# Substitutions in a minibinder against an Alistipes DUF1735 protein

The target was a DUF1735 domain-containing protein from Alistipes.

Target sequence: MKRILIFLCTIASTAGYISCSDSAIGDEYGSTLIYMPQATHNLGTDNNLTLKLSKEAVTATPSKRTQTTLGIYRAGTAPKESATVDLLIDKDSLTSAQQYAQSGNAGSKYDIYKTGVLLDKKYYDKLPETLTIPNGSREATTQLVLHNAEIFADYPVGQILLLPVRIANPTRYTLNHSLSLTMVVITLAD

Starting minibinder: DQERLWRRFIDAMDKYEAAFLKYQKAVKSNSSSAKIAELERAYKEAREDYESALKEFKKAQSQ

Folding the sequences together gives this model.
């Protein structure tokens, strides 16, 4: 699969991915799909969830924790029955992005994968193993809560930490596979 | 406030989908061209609002 085709679709629709949402509602979003509204695009280069942690903030408030929302959404016209997805850390997608970043085909948007390392599970509150959209609802959320002080104890300013969060195995409906991965990119700053 | 922006984004997405479905139904049922044009304008406006809400939510997450 050529990266150029993926880039052209997503780049042509950065403003137009939003426009491609319209055509997808006509066919694919008109069917019942589950996806992450904040999902990463283009093999982990576009629309990443970037979190900037401050060492000065942790020094001032050692209990500081960065918290952010991870969510899923069920599109479509079908009855709104409950649906549950697995919430996974997709290490293989990270490895693949790192391998692609080392190829001669990758642009500078892949630089984070040359030096970034997987965020170990000891640095965040355990994520639930599943997320459930209740009967009658269209969305569900969970919180990613980072252990900022512990991160700065082990990593220097300038380090990039990566957490590939994927949804999988829906109990109902289908996934929008292009929108089922959120690459969380954590940058450490003064 | 990420939770407030998430809720605003989800509400905008719900409105966009609802407006699009109204438009599709009007086209399928051979509604007047004036009615179809009205619904088309409405769903495209809702799409723009949804796109703005998503952008604001993503910006708030990227602090």
């Amino acid at each position: 699969m050529k990266r150029i085709l993926i880039f052209l679709c997503t780049i042509a629709s950065t403003a137009g991915y939003i426009s491609c949402s319209d055509s997808a509602i006509g066919d694919e979003y008109g069917s019942t799909l589950i996806y992450m509204p904040q999902a990463t695009h283009n093999l982990g280069t576009d629309n990443n969830l970037t979190l900037k942690l401050s060492k000065e903030a942790v020094t001032a408030t050692p209990s500081k924790r960065t918290q952010t929302t991870l969510g899923i959404y069920r599109a479509g016209t079908a009855p709104k029955e409950s649906a549950t997805v697995d919430l996974l850390i997709d290490k293989d997608s990270l490895t693949s992005a790192q391998q692609y970043a080392q190829s001669g085909n990758a642009g500078s948007k892949y630089d984070i994968y040359k030096t970034g390392v997987l965020l170990d599970k000891k640095y965040y509150d355990k994520l639930p193993e599943t997320l459930t959209i209740p009967n009658g609802s269209r969305e569900a959320t969970t919180q990613l809560v980072l252990h900022n002080a512990e991160i700065f104890a082990d990593y220097p300013v300038g380090q990039i930490l990566l957490l590939p969060v994927r949804i999988a195995n829906p109990t109902r409906y289908t996934l929008n596979h292009s929108l089922s991965l959120t690459m969380v990119v954590i940058t450490l700053a003064d | 406030d990420q939770e407030r922006l998430w809720r605003r984004f989800i509400d905008a997405m719900d409105k966009y989908e609802a407006a699009f479905l109204k438009y599709q139904k009007a086209v399928k049922s051979n509604s007047s061209s004036a009615k179809i044009a009205e619904l088309e304008r409405a769903y495209k406006e809702a799409r723009e609002d949804y796109e703005s809400a998503l952008k604001e939510f993503k910006k708030a997450q990227s602090q």

Every structure and outcome described here was computed, and none was measured.

## Helix 1 and nearby positions

The first step, F20H, left predicted binding about the same as in the starting design, which served as the parent. On the binder's helix 1, Phe20 had rested against the target's Asp22 and Ile25, whereas the smaller, more polar histidine kept only Ile25. Binder Tyr16 lost its hydrogen bond to the backbone of target Asp22, and binder Lys28 gained one to target Tyr29. The parent was retained.

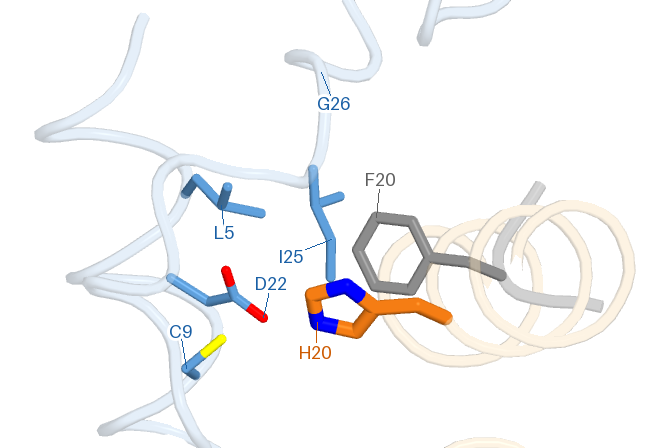
F20H is shown near target Asp22, Ile25 and Gly26, with the old side chain in gray, the new one in orange and the target's residues in blue. Here and below, any dashes link polar atoms that lie close in one sampled model; only those that persist from model to model count as bonds in the text.

With L21I + Y43F, predicted affinity hardly moved, and the parent stayed. Isoleucine at position 21 of helix 1 lay against target Thr77, as its isomer leucine had. On helix 2, Tyr43 had only grazed target Asp22, and phenylalanine made no lasting contact. Binder Tyr16 and Lys58 lost hydrogen bonds to the backbone of target Asp22 and Gln38, respectively, at no evident cost.

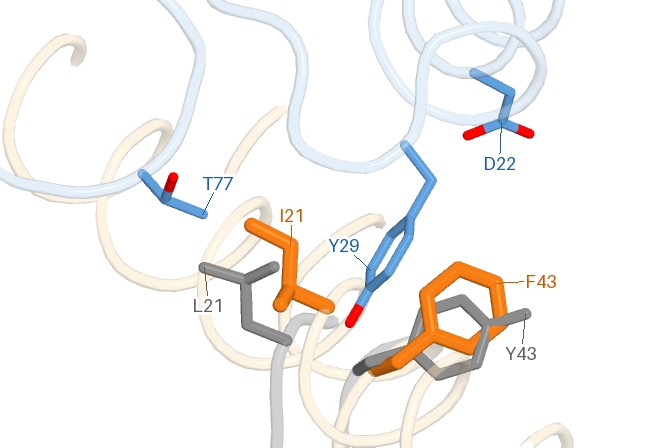
L21I + Y43F is shown with target Asp22, Tyr29 and Thr77.

F9Y made the modelled interface deteriorate and was dropped. Phe9, on helix 1, had lain against target Pro37, the sort of nonpolar surface that suits an aromatic ring. Tyrosine adds only a hydroxyl group, yet the variant could not be placed reliably on the target. The hydroxyl may have lacked room or a hydrogen-bonding partner, although no trustworthy contacts were available to confirm this.

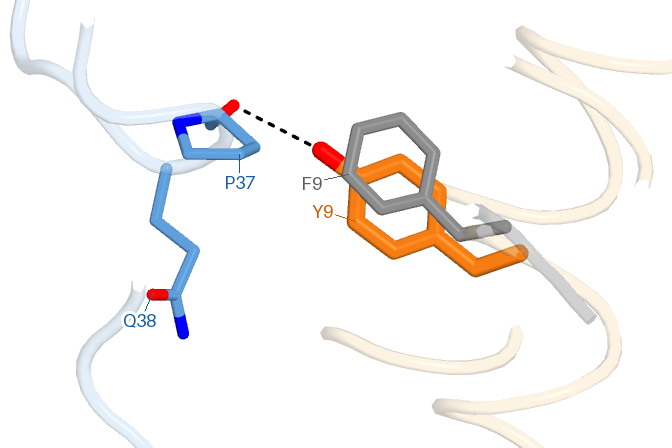
F9Y is shown beside target Pro37 and Gln38.

After W6I, predicted binding was far weaker, so the parent was kept. Trp6, on helix 1, had covered the target's Pro37, Thr69, Gly71, Glu139 and Thr141 while hydrogen-bonding to Glu139. The isoleucine variant had no dependable bound arrangement. A short, branched side chain can neither span such a patch nor donate a hydrogen bond, which suggests that hydrophobicity alone was not enough here.

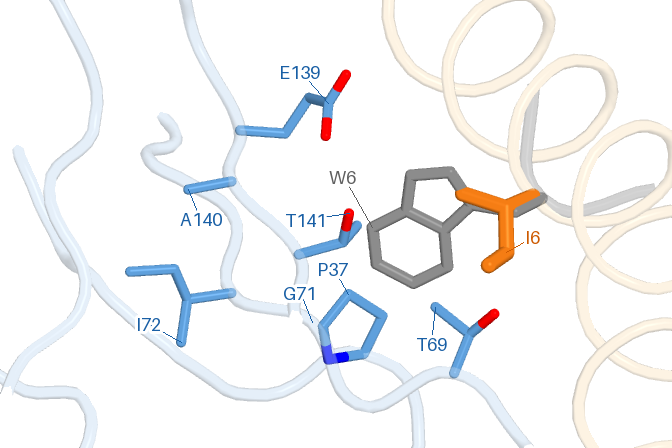
W6I, laid onto the parent's pose, is shown with target Pro37, Thr69, Gly71, Glu139 and Thr141.

The next step, E3D, had no appreciable effect on the modelled interaction and was not adopted. Glu3, near the start of helix 1, had no persistent partner on the target, and the shorter aspartate merely brushed target Gln143. Binder Lys58 again lost its bond to the backbone of target Gln38. Exchanging one acid for another at so peripheral a site apparently mattered little.

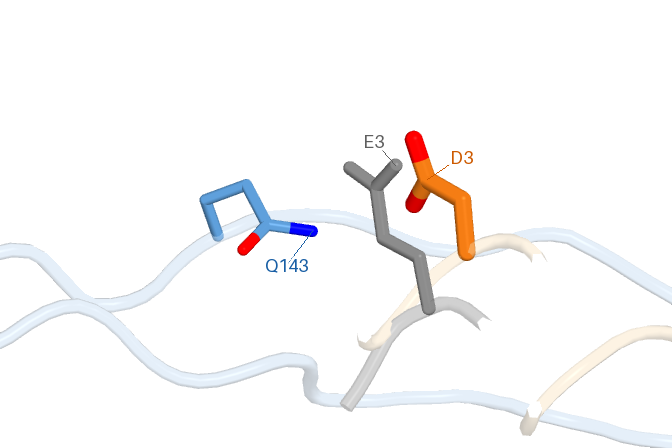
E3D is shown next to target Gln143.

Predicted affinity also held steady with F20M + Y43L, and the parent remained. Both substitutions replaced a ring with an aliphatic side chain. Met20 gave up the phenylalanine's contacts with target Asp22 and Ile25, and Leu43 did not engage the target. The binder shifted, separating its Tyr16 from those same target residues and breaking the salt bridge from its Arg47 to Asp22. That so much could be lost suggests that the target's short helix around Asp22 contributed only modestly.

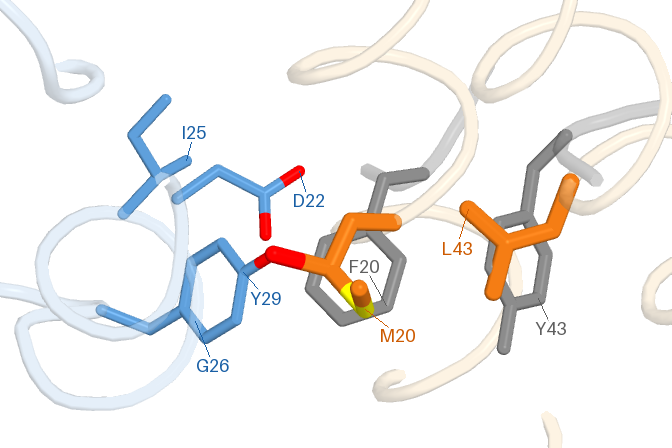
F20M + Y43L is shown with target Asp22, Ile25, Gly26 and Tyr29.

## Around the target's Gly76, Asn47 and Ile25

E17R + K58E weakened the modelled interaction and was discarded. On helix 1, Glu17 had formed a salt bridge with target Arg138, hydrogen-bonded to Tyr73 and the Gly76 backbone, and lain against Ala75 and Gly76. On helix 2, Lys58 had bonded to the backbone of target Gln38 and Asn47.

The variant's position on the target was uncertain. Arginine might have been repelled by Arg138, and glutamate cannot donate hydrogen bonds to backbone carbonyls as lysine can. Because both charges were reversed together, neither substitution could be blamed individually.

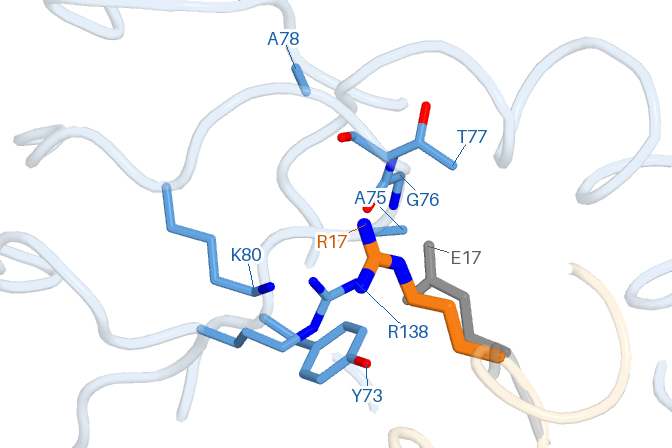
E17R, laid onto the parent's pose, is shown with target Tyr73, Ala75, Gly76 and Arg138.

F20Y neither strengthened nor weakened predicted binding noticeably, so the parent stood. Tyr20 met target Asp22 and Ile25 just as phenylalanine had. The same added hydroxyl that was unfavorable at binder position 9 was thus tolerated at position 20, perhaps because this site was more open to solvent.

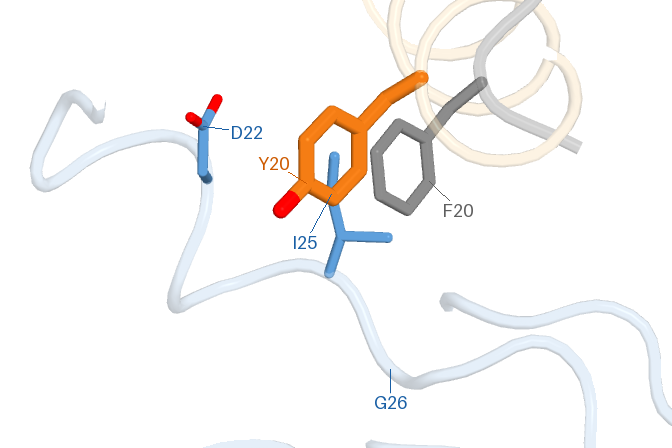
F20Y is shown with target Asp22, Ile25 and Gly26.

The modelled interface was essentially as good with E17H as without it, and the substitution was not kept. Histidine preserved the contacts with target Ala75 and Gly76, including the backbone hydrogen bond, and also reached Ile25. It lost the glutamate's links to target Tyr73 and Arg138, while binder Gln61 lost a hydrogen bond to target Gln38. A negative charge at position 17 therefore seemed dispensable, at least when the hold on the Gly76 loop survived.

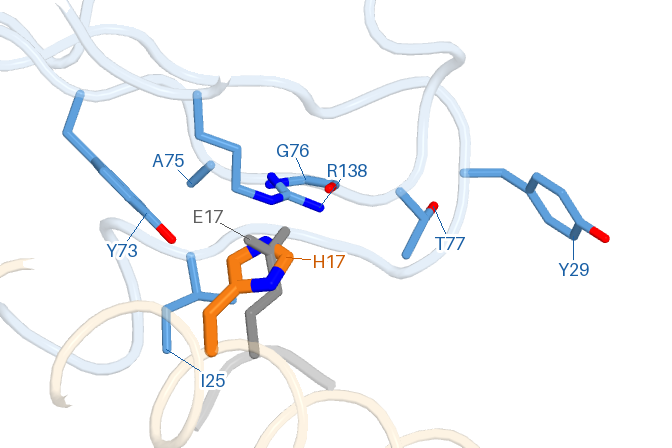
E17H is shown among target Ile25, Tyr73, Ala75, Gly76 and Arg138.

## The face of helix 2

E51K produced no clear change in predicted affinity and was set aside. Neither glutamate nor lysine at this helix 2 position held a contact with the target, which probably explains why the charge reversal was tolerated. Elsewhere, binder Tyr16 lost its bond to the backbone of target Asp22.

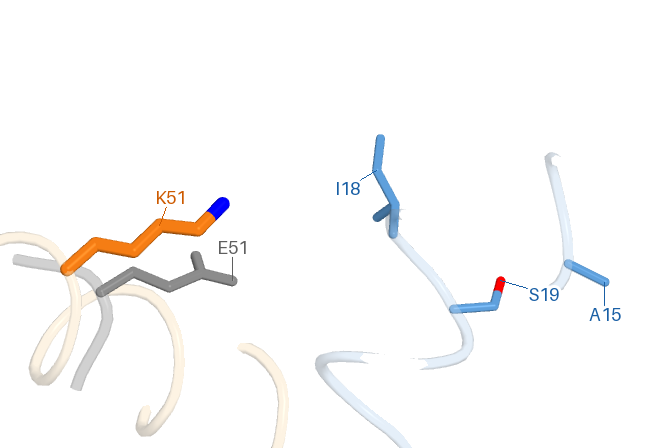
E51K is shown with target Ala15, Ile18 and Ser19.

With F57T, predicted affinity fell, and the parent was again retained. Phe57, on helix 2, had made only glancing contact with target Gln38 and Thr69, yet the threonine variant yielded no reliable complex. The ring may have filled space at the interface or supported the binder's own helices in a way that a small, polar side chain could not.

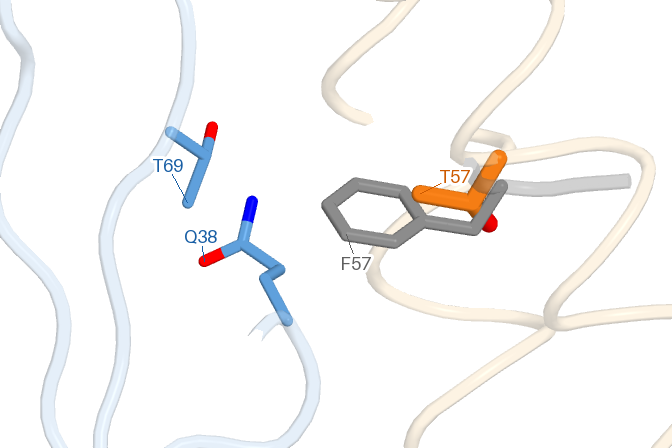
F57T is shown near target Gln38 and Thr69.

F57W made predicted binding far stronger, and this variant became the parent. Where phenylalanine had skimmed the surface, the larger indole settled against target Gln38, Leu49 and Thr69. Binder Ile10 also gained contact with target Pro37, while binder Gln2 lost its contacts with Thr68 and its bond to the Thr69 backbone. The order of threonine, phenylalanine and tryptophan suggests that this site rewarded a large ring able to bury more surface.

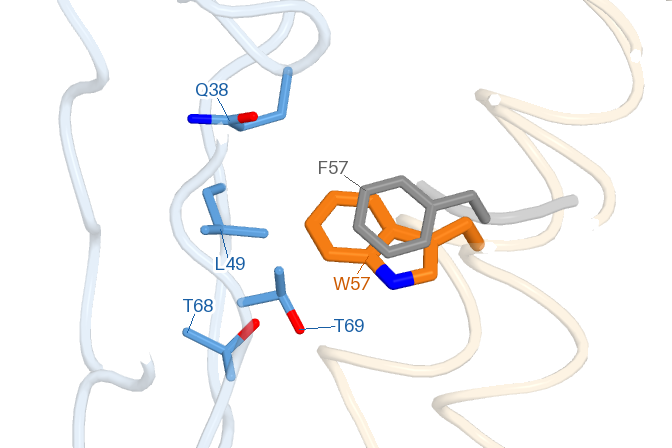
F57W is shown with target Gln38, Leu49, Thr68 and Thr69.

On the Trp57 parent, Y50K improved the modelled interface and was carried forward. Tyr50, on helix 2, had been in marginal contact with target Ser21 and Pro37, and lysine had no regular partner at all. Binder Leu54 came to rest against target Gln38, while binder Tyr16 left target Ser21. Removing a bulky ring may have let the helix sit better, but the contacts did not clearly explain the gain.

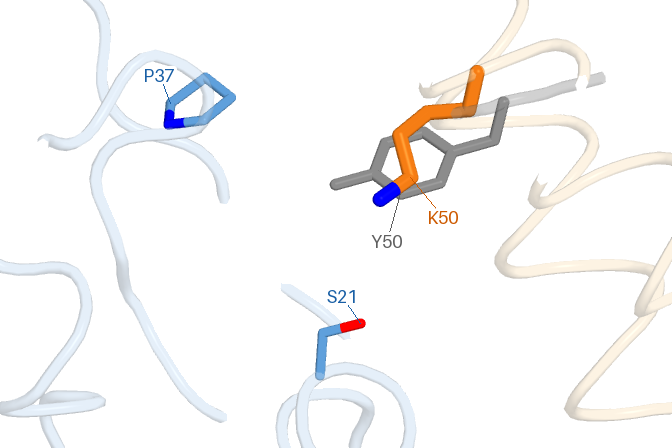
Y50K is shown with target Ser21 and Pro37.

## Helix 1 beside the target's Tyr73

The modelled interaction grew stronger with M13L + E17D, and both substitutions entered the parent. Met13 had touched target Tyr35 and Tyr73, whereas leucine touched only Tyr73. Asp17 kept the glutamate's contact with target Ala75, its hydrogen bond to the Gly76 backbone and its salt bridge with Arg138, but no longer reached Ile25 or Tyr73. Binder Leu21 and Lys28 both lost contact with target Asp27.

These losses did not account for the improvement. Shorter, less flexible side chains may have been easier to fix in place, but neither substitution was tried alone, so the credit belonged to the pair.

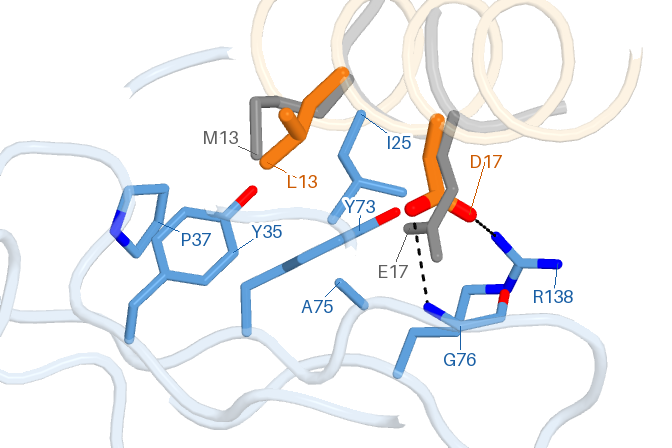
M13L + E17D is shown with target Tyr35, Tyr73, Ala75, Gly76 and Arg138.

## Polar side chains of helix 2

K55Q left predicted affinity roughly level with that of the parent and was not taken up. Lys55 had no stable contact, whereas glutamine hydrogen-bonded to target Asn47, as did binder Lys58 in this variant. Binder Ser62 traded packing against target Thr50 for a bond to its backbone, and binder Gln24 lost its packing against target Asp27. Hydrogen bonds at a protein's surface compete with water, which may be why the new ones brought no net benefit.

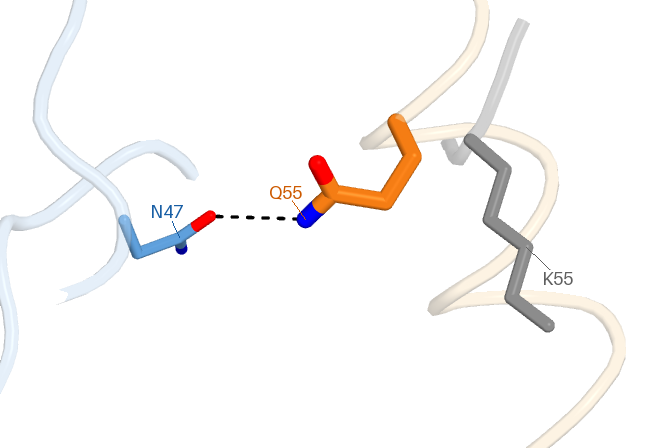
K55Q is shown beside target Asn47.

For R47Q, predicted binding was likewise little changed, and the parent stayed. The salt bridge from binder Arg47 to target Asp22 became a neutral hydrogen bond from glutamine. Binder Tyr16 and Phe20 lost their contacts with Asp22, and binder Gln24 its packing against target Asp27. Once more, the interactions around Asp22 appeared to be expendable.

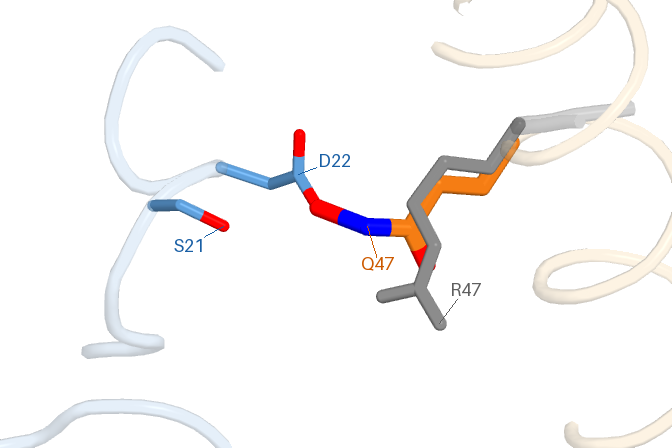
R47Q is shown with target Ser21 and Asp22.

## The resulting design

The best design carried M13L + E17D + Y50K + F57W. Its predicted binding was far stronger than that of the starting design, and its interface was modelled with confidence.

Final sequence: DQERLWRRFIDALDKYDAAFLKYQKAVKSNSSSAKIAELERAYKEAREDKESALKEWKKAQSQ

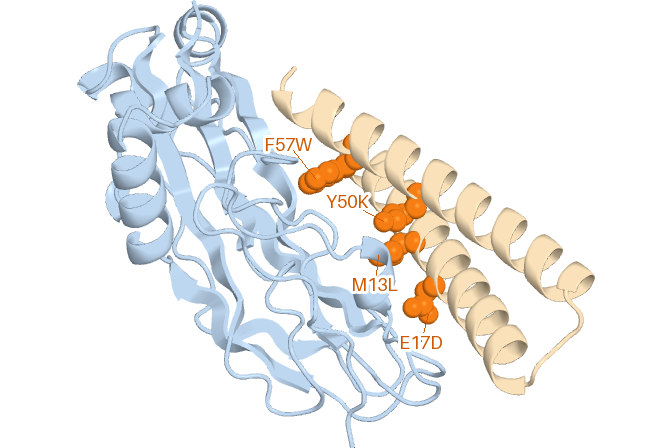
The whole final complex is shown with the target in pale blue, the binder in pale orange and the side chains that differ from the start as orange spheres.

## What the target wants from a binder

The predictions favored large aromatic side chains over the target surface around Pro37, Gln38 and Thr69. Binder position 6 was best served by tryptophan, which also hydrogen-bonded to target Glu139, and position 57 by a tryptophan reaching target Leu49. Position 9 favored phenylalanine against target Pro37. Isoleucine at 6, threonine at 57 and tyrosine at 9 were the substitutions to avoid.

Near target Tyr73 and Gly76, the predictions favored binder Leu13 together with Asp17. Every tolerated residue at position 17 hydrogen-bonded to the Gly76 backbone, and the final design presented both Asp14 and Asp17 to target Arg138. Reversing the charges at binder positions 17 and 58 together was unfavorable. At position 50, lysine was preferred to tyrosine despite having no lasting target contact.

Binder positions 3, 20, 21, 43, 47, 51 and 55 accepted the substitutions tried with little predicted effect. Overall, the models favored well-fitted rings on both helices over additional polar contacts at the rim.